Researcher: The target is a ricin B lectin domain-containing protein from Pisolithus: MAITPGKYRIATALNRERSIGVDPRTNDAHKRVIVVPEDFPIQASLWRVDSTEADGVYLLSVLGADAVDTDAKVFANYGVDSQKWRIGTNSHPDGYFIRRVDNNLTWFLPETTDFTQVELKEHQIGIGKNFLFHFEPLVGDE

The starting binder is a nanobody: QVQLQESGGGLVQAGGSLRLSCAASGNISSLDSIGWYRQAPGKEREFVAAIILGVTPVYADSVKGRFTISRDNAKNTVYLQMNSLKPEDTAVYYCASKDHDYWGQGTQVTVSS

The two are predicted to dock like this:
């Protein structure tokens, strides 16, 4: 099932109350993508999903920084080039996977503790909610 | 339908200062951030700084402590104050929206040694 381009809150399937985003308090251009504390401003976890020319393949950004991976960890980076992500459900009831387009490395959240960084891991059969995320649409946000 | 116009570039000696301006016009109510980028001859365009509504401004490591980005909402203008300029800062400087949908034409900054 395709995701409609737009603005979303991304939550972990491990705990739908826990948002994924960045620390808005630092001035770093290469920010860790993390479980954000509940008291962070909404902008810290306000994602933009953009379509690409390929079905099921999207661009993801937060605070104007594009989601990228480095050393099997997910970052949000301020630059001119964007990284593409395959996003799909495969009819999974607990959310979407977010995967590199060129291999099976998939967003993985090891735990829901504040500041835990999203990693990339090989998606294996039987590995559950650590690989899954909810995309909650935001409408009329301004 | 946003237009971005840079100004303030010029020739300056190393150690000097310049302030660049990025004036935004058109449907600016849809803008939530504006960034500065630069491109030196023979190099790829690179990120310099961005200002995002309600968030701490972000900077490239190469300019932290020397450059300051700020916004005047009444004038719909974003500024880049560049202090302690180095010859390595020589480039065409561009402002752009966060989605890179809208770019200015660029303004030349040249830092002589």
């Amino acid at each position: 099932m395709a995701i409609t381009p737009g603005k979303y809150r991304i939550a972990t399937a491990l705990n739908r109350e826990r948002s994924i985003g960045v620390d808005p308090r630092t001035n770093d251009a290469h920010k860790r993508v993390i479980v954000v504390p509940e008291d962070f401003p909404i902008q810290a976890s306000l994602w933009r999903v953009d379509s690409t020319e390929a079905d099921g393949v999207y661009l993801l950004s937060v605070l104007g920084a594009d989601a990228v991976d480095t050393d099997a960890k997910v970052f949000a980076n301020y630059g001119v080039d964007s990284q593409k992500w395959r996003i799909g459900t495969n009819s999974h009831p607990d959310g979407y996977f977010i995967r590199r387009v060129d291999n099976n490395l998939t967003w993985f959240l090891p735990e829901t503790t504040d500041f835990t960084q999203v990693e990339l891991k090989e998606h294996q059969i039987g590995i559950g909610k650590n690989f899954l995320f909810h995309f909650e649409p935001l409408v009329g946000d301004e | 339908q946003v237009q971005l116009q840079e100004s303030g570039g010029g020739l300056v000696q190393a150690g000097g200062s310049l302030r660049l301006s990025c004036a935004a016009s058109g449907n600016i109510s849809s803008l939530d951030s504006i960034g500065w980028y630069r491109q030196a001859p023979g190099k790829e365009r690179e990120f310099v700084a961005a200002i995002i509504l309600g968030v701490t401004p972000v900077y490239a490591d190469s300019v932290k402590g020397r450059f300051t980005i700020s916004r005047d909402n009444a004038k719909n203008t974003v500024y880049l104050q560049m202090n302690s300029l180095k010859p390595e800062d020589t480039a065409v400087y561009y402002c752009a929206s966060k989605d890179h949908d809208y770019w200015g034409q660029g303004t030349q900054v040249t830092v002589s040694s």

With residues numbered sequentially along each chain, rather than by an antibody scheme, how does it sit?

Modeller: The structures and binding outcomes are all computational estimates, and none has been measured. The binder's framework F47 and CDR2 residues A50, I52 and V58 gather around target Y78. Binder T56 and Y59 form backbone hydrogen bonds with target P24 and N27, while binder K64 makes a salt bridge with target D28. Binder Y37, R45 and H100 touch target V80. In CDR3, K98 rests against target G64, and D99 pairs with target R48.

Researcher: Binder I52 lies against target Y78. What does I52->M do?

Modeller: It is predicted to be neutral. Methionine keeps the Y78 contact and also reaches target L63, but its flexibility may offset the extra packing. The starting design remains the current lead.

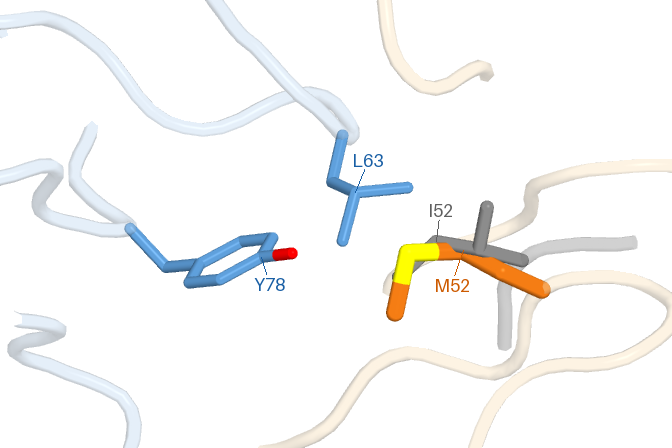
Binder I52->M beside target L63 and Y78, with the old side chain gray, the new one orange and target residues blue. Only one of the repeated predictions is pictured each time, with dashes for its possible hydrogen bonds; some don't hold up in repeat predictions, and the text doesn't count them.

Researcher: In CDR1, S29 only grazes target E142. What about S29->K?

Modeller: Computed binding stays about level. The lysine finds no lasting partner on the target, so its charge probably has little to act on. The edit is not kept.

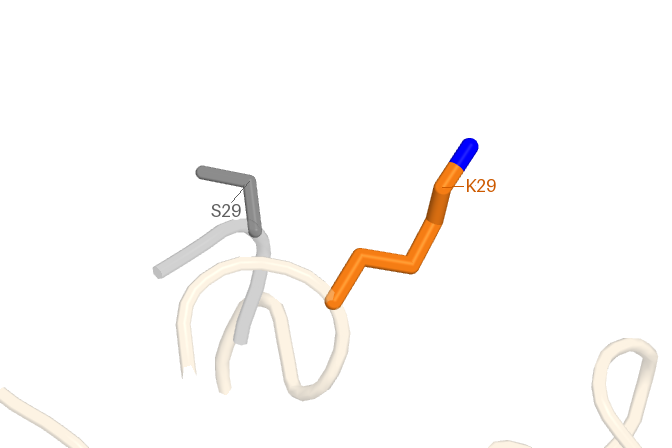
Binder S29->K, with the old binder laid onto the new pose and no target residue near enough to draw.

Researcher: Binder K98 touches target G64. How does K98->S fare?

Modeller: It is predicted to weaken binding greatly. The variant cannot be placed reliably on the target, so there are no new contacts to interpret. Losing lysine's reach, its charge or both may be responsible.

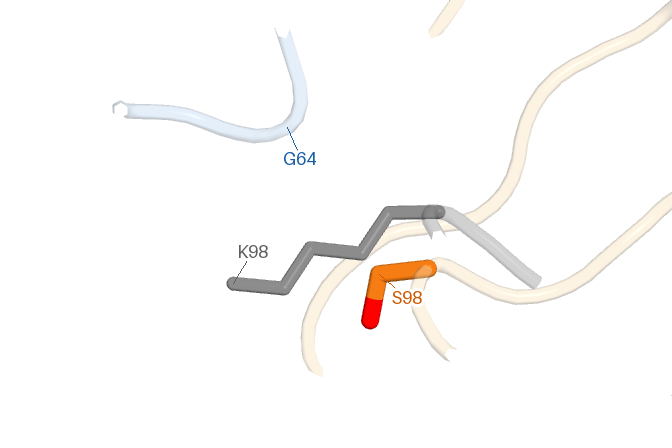
Binder K98->S near target G64, with the variant laid onto the earlier design's pose.

Researcher: And L53->Y in CDR2, where leucine brushes target Q43?

Modeller: There is no clear predicted gain or loss, so leucine stays. Tyrosine makes the same glancing contact, suggesting that this position is too peripheral for a larger ring to matter.

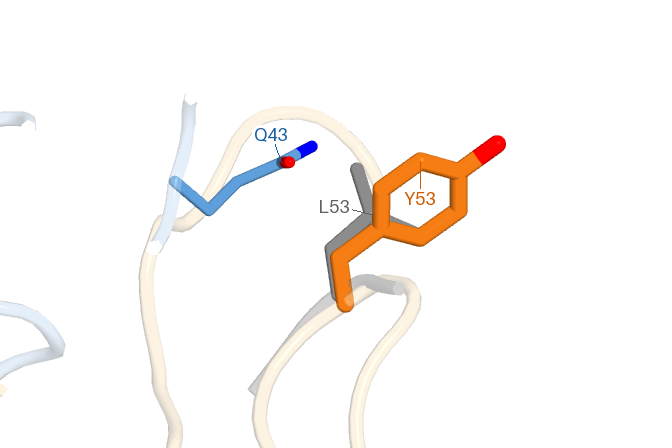
Binder L53->Y next to target Q43.

Researcher: Binder Y59 bonds to target N27, backbone to backbone. What happens with Y59->F?

Modeller: Predicted binding is essentially unchanged, and the current lead stands. That bond survives, as it needs no side-chain hydroxyl. Binder T56 loses one hydrogen bond to the backbone of target P24, with no evident net cost.

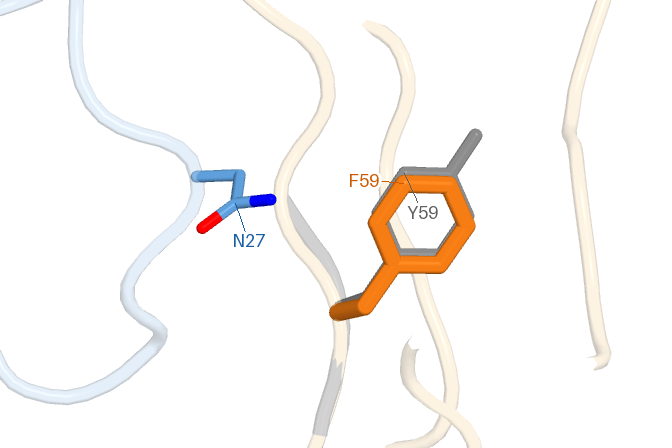
Binder Y59->F alongside target N27.

Researcher: Binder V58 nestles among target N27, D28 and Y78. What comes of V58->D?

Modeller: A large predicted loss. No dependable binding arrangement emerges. A plausible cause is that aspartate puts a negative charge, costly to strip of water, into a packed site beside the already negative target D28.

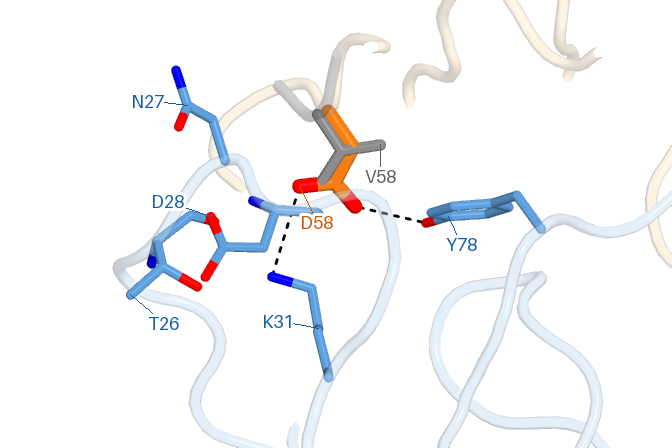
Binder V58->D among target T26, N27, D28, K31 and Y78.

Researcher: What if that same valine takes the edit V58->W?

Modeller: That is predicted to destabilize the complex severely. Again the binder's placement is uncertain. Tryptophan is hydrophobic, but its double ring is probably too bulky for the space between the target's N27 loop and Y78.

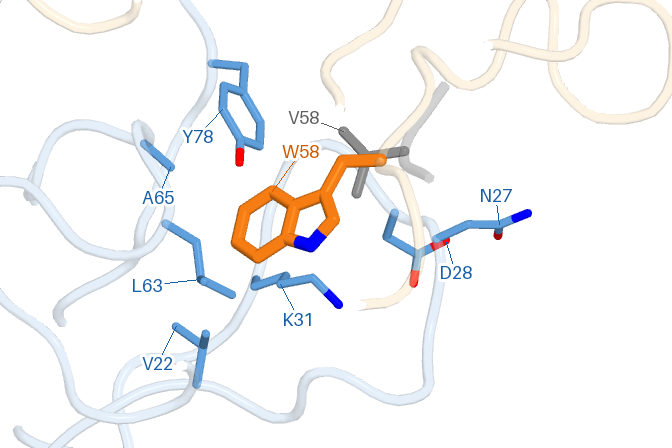
Binder V58->W with target residues including N27, D28, L63 and Y78.

Researcher: Back at binder K98, against target G64, what does K98->Q give?

Modeller: Computed binding goes down sharply. This variant has no trustworthy pose either. Glutamine is fairly long and polar but uncharged, so I infer that lysine's positive charge matters here.

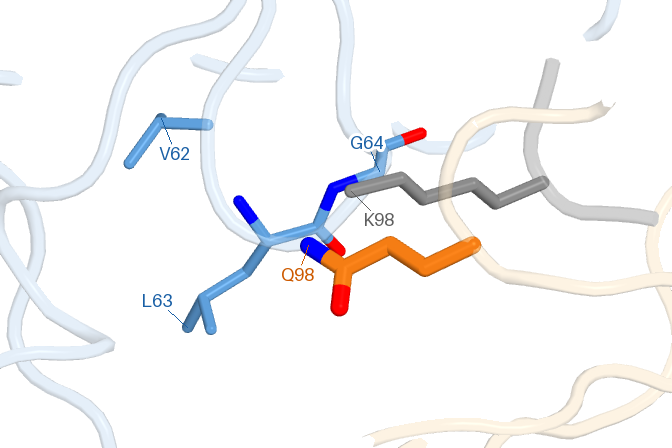
Binder K98->Q near target V62, L63 and G64.

Researcher: And K98->H, replacing the same lysine with a ring?

Modeller: It is predicted to be deleterious, though less so than serine or glutamine. Histidine still touches target G64 and hydrogen-bonds to its backbone and to target S61. Those bonds may partly compensate for a shorter, mostly uncharged side chain. Lysine stays.

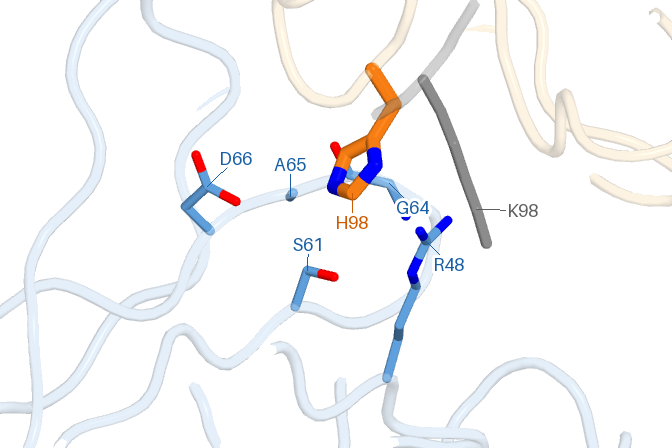
Binder K98->H with target R48, S61, G64, A65 and D66.

Researcher: V58->G removes the binder side chain that meets target N27, D28 and Y78. What follows?

Modeller: It is predicted to weaken binding, less drastically than aspartate or tryptophan. Glycine only skims target N27. Elsewhere, binder D32 gains a salt bridge to target K7, binder Y37 bonds to the backbone of target Y78, and binder K98 meets target G79. These apparently cannot replace valine's packing, so the site seems to favor a compact nonpolar side chain.

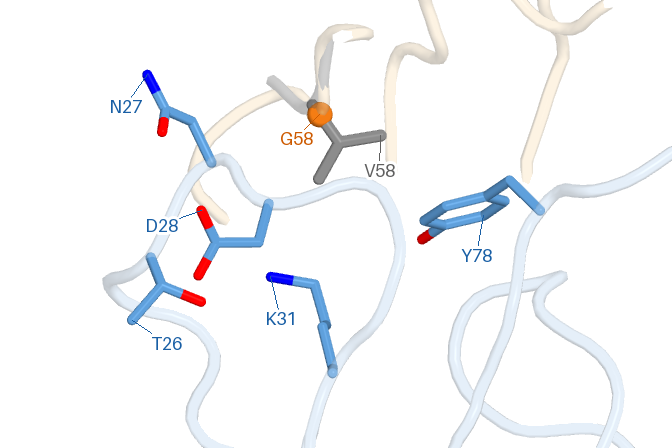
Binder V58->G amid target T26, N27, D28, K31 and Y78.

Researcher: In CDR3, H100 leans on target V80. How does H100->F compare?

Modeller: The edit is predicted to be neutral. Phenylalanine has no persistent target contact, while binder D32 gains a salt bridge to target K7. Either the changes cancel or histidine's contact contributes little. The starting design is still the current lead.

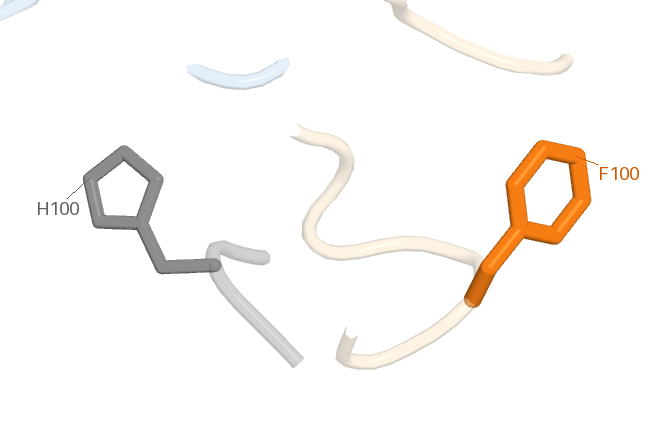
Binder H100->F, with the old binder laid onto the new pose and no target residue within drawing range.

Researcher: S33 in CDR1 has no consistent contact with the target. What does S33->A do?

Modeller: It is predicted to strengthen binding, and this variant becomes the current lead. Alanine lightly touches target L63, G64 and Y78, and binder K98 now reaches target V80. Dropping the hydroxyl may suit this largely nonpolar patch or let CDR3 settle differently, but such light contacts do not fully explain the result.

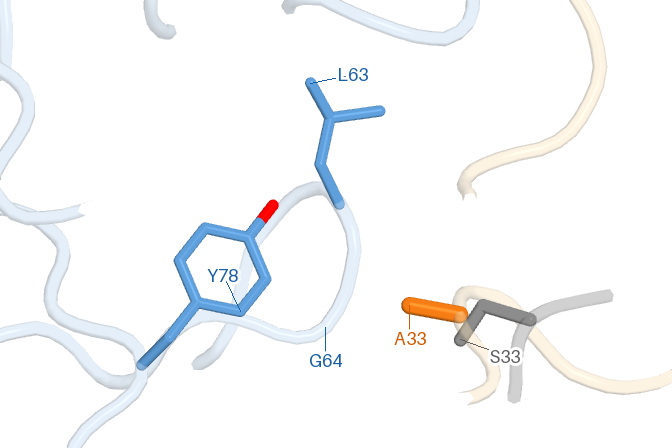
Binder S33->A facing target L63, G64 and Y78.

Researcher: In this current lead, binder H100 lies against target R48 and hydrogen-bonds to it. What about H100->D?

Modeller: Computed binding goes up, so the edit joins S33->A in the current lead. Aspartate forms a salt bridge with target R48, whose positive charge probably suits it better than histidine. Neighboring binder D99 gains a hydrogen bond to target S61, but also sits near the like charge of target D66.

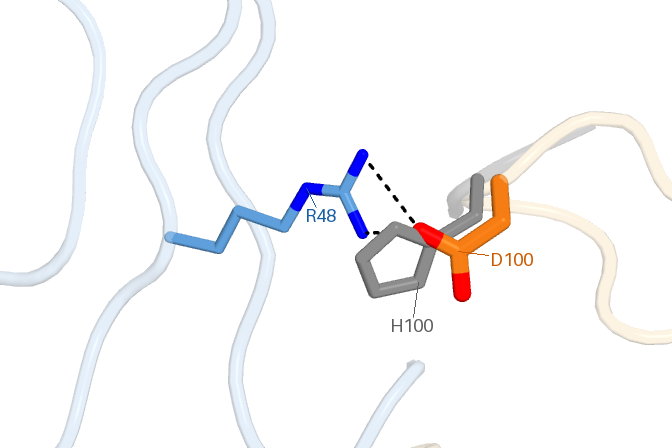
Binder H100->D beside target R48.

Researcher: Binder K98 now makes a salt bridge with target D66, bonds to the backbone of target G79 and touches target V80. How does K98->R fare?

Modeller: It is predicted to destabilize the complex and is not carried forward. Arginine keeps the D66 and G79 links and adds a bond to the backbone of target G64, but loses the V80 packing. Target R48 switches its salt bridge from binder D100 to D99, which leaves target S61 and D66. Charge alone seems insufficient, perhaps because arginine's broader tip rearranges the loop.

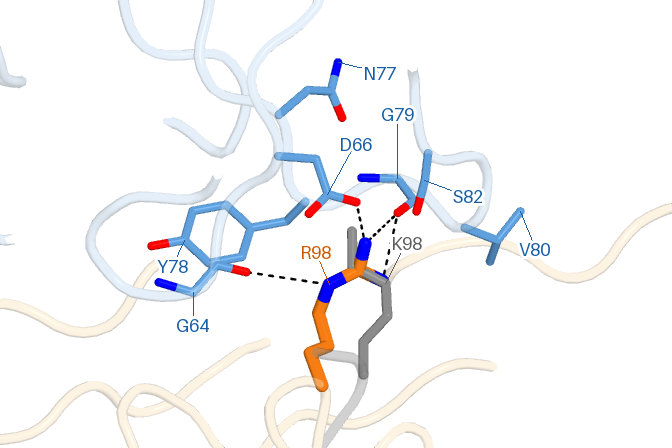
Binder K98->R with target residues including G64, D66, G79 and V80.

Researcher: In the current lead, binder D99 has a backbone hydrogen bond to target R48. It also bonds to the target's S61, touches G64 and lies near D66. What does D99->H bring?

Modeller: A predicted gain, and the edit is kept. Histidine retains the backbone bond to R48, fits against target S61, G64 and D66, and hydrogen-bonds to D66. The likely benefit is that repulsion between two acids gives way to a favorable contact, while binder D100 still supplies the charge for target R48.

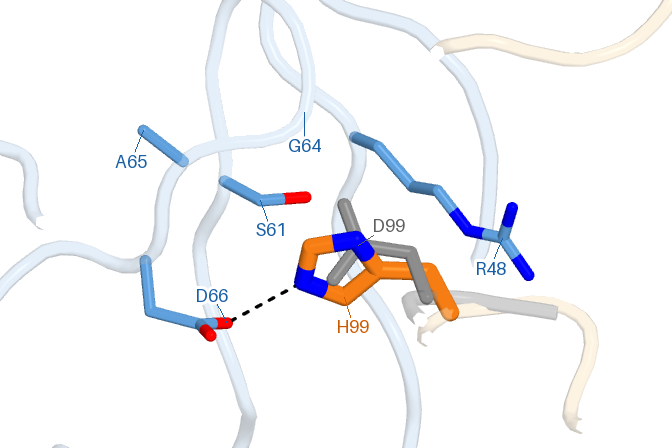
Binder D99->H among target R48, S61, G64, A65 and D66.

Researcher: Which design comes out best overall?

Modeller: The one carrying S33->A, H100->D and D99->H, which is predicted to bind far more strongly than the start, with a confidently modelled interface. Its sequence is: QVQLQESGGGLVQAGGSLRLSCAASGNISSLDAIGWYRQAPGKEREFVAAIILGVTPVYADSVKGRFTISRDNAKNTVYLQMNSLKPEDTAVYYCASKHDDYWGQGTQVTVSS

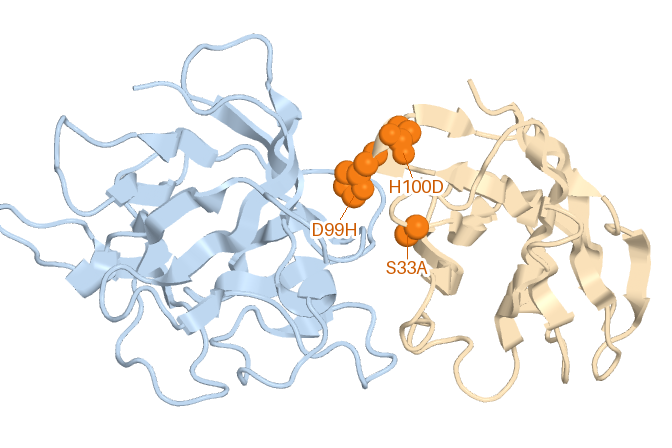
The whole final complex, with the target pale blue, the binder pale orange and side chains that differ from the start as orange spheres.

Researcher: What does this target want from a binder?

Modeller: The predictions favor nonpolar packing around target Y78 and L63, supplied by binder F47, A50, I52, V55 and V58, with alanine preferred over serine at nearby position 33. Binder position 58 does best with valine, and an acid, a bulky ring or no side chain is disfavored. Binder T56 and Y59 hold the target's P24 to N27 loop through backbone bonds, with binder K64 pairing with target D28, while binder Y37 and R45 cover target V80.

In CDR3, they favor lysine at 98 to meet target D66, G79 and V80, and even arginine falls short there. They also favor aspartate at 100 for target R48 and, with that in place, histidine at 99, which avoids an acid beside target D66. The edits tried at binder positions 29, 52, 53 and 59 bring no predicted benefit. Overall, the predictions favor keeping the close fit around target Y78 and giving each CDR3 charge an opposite partner.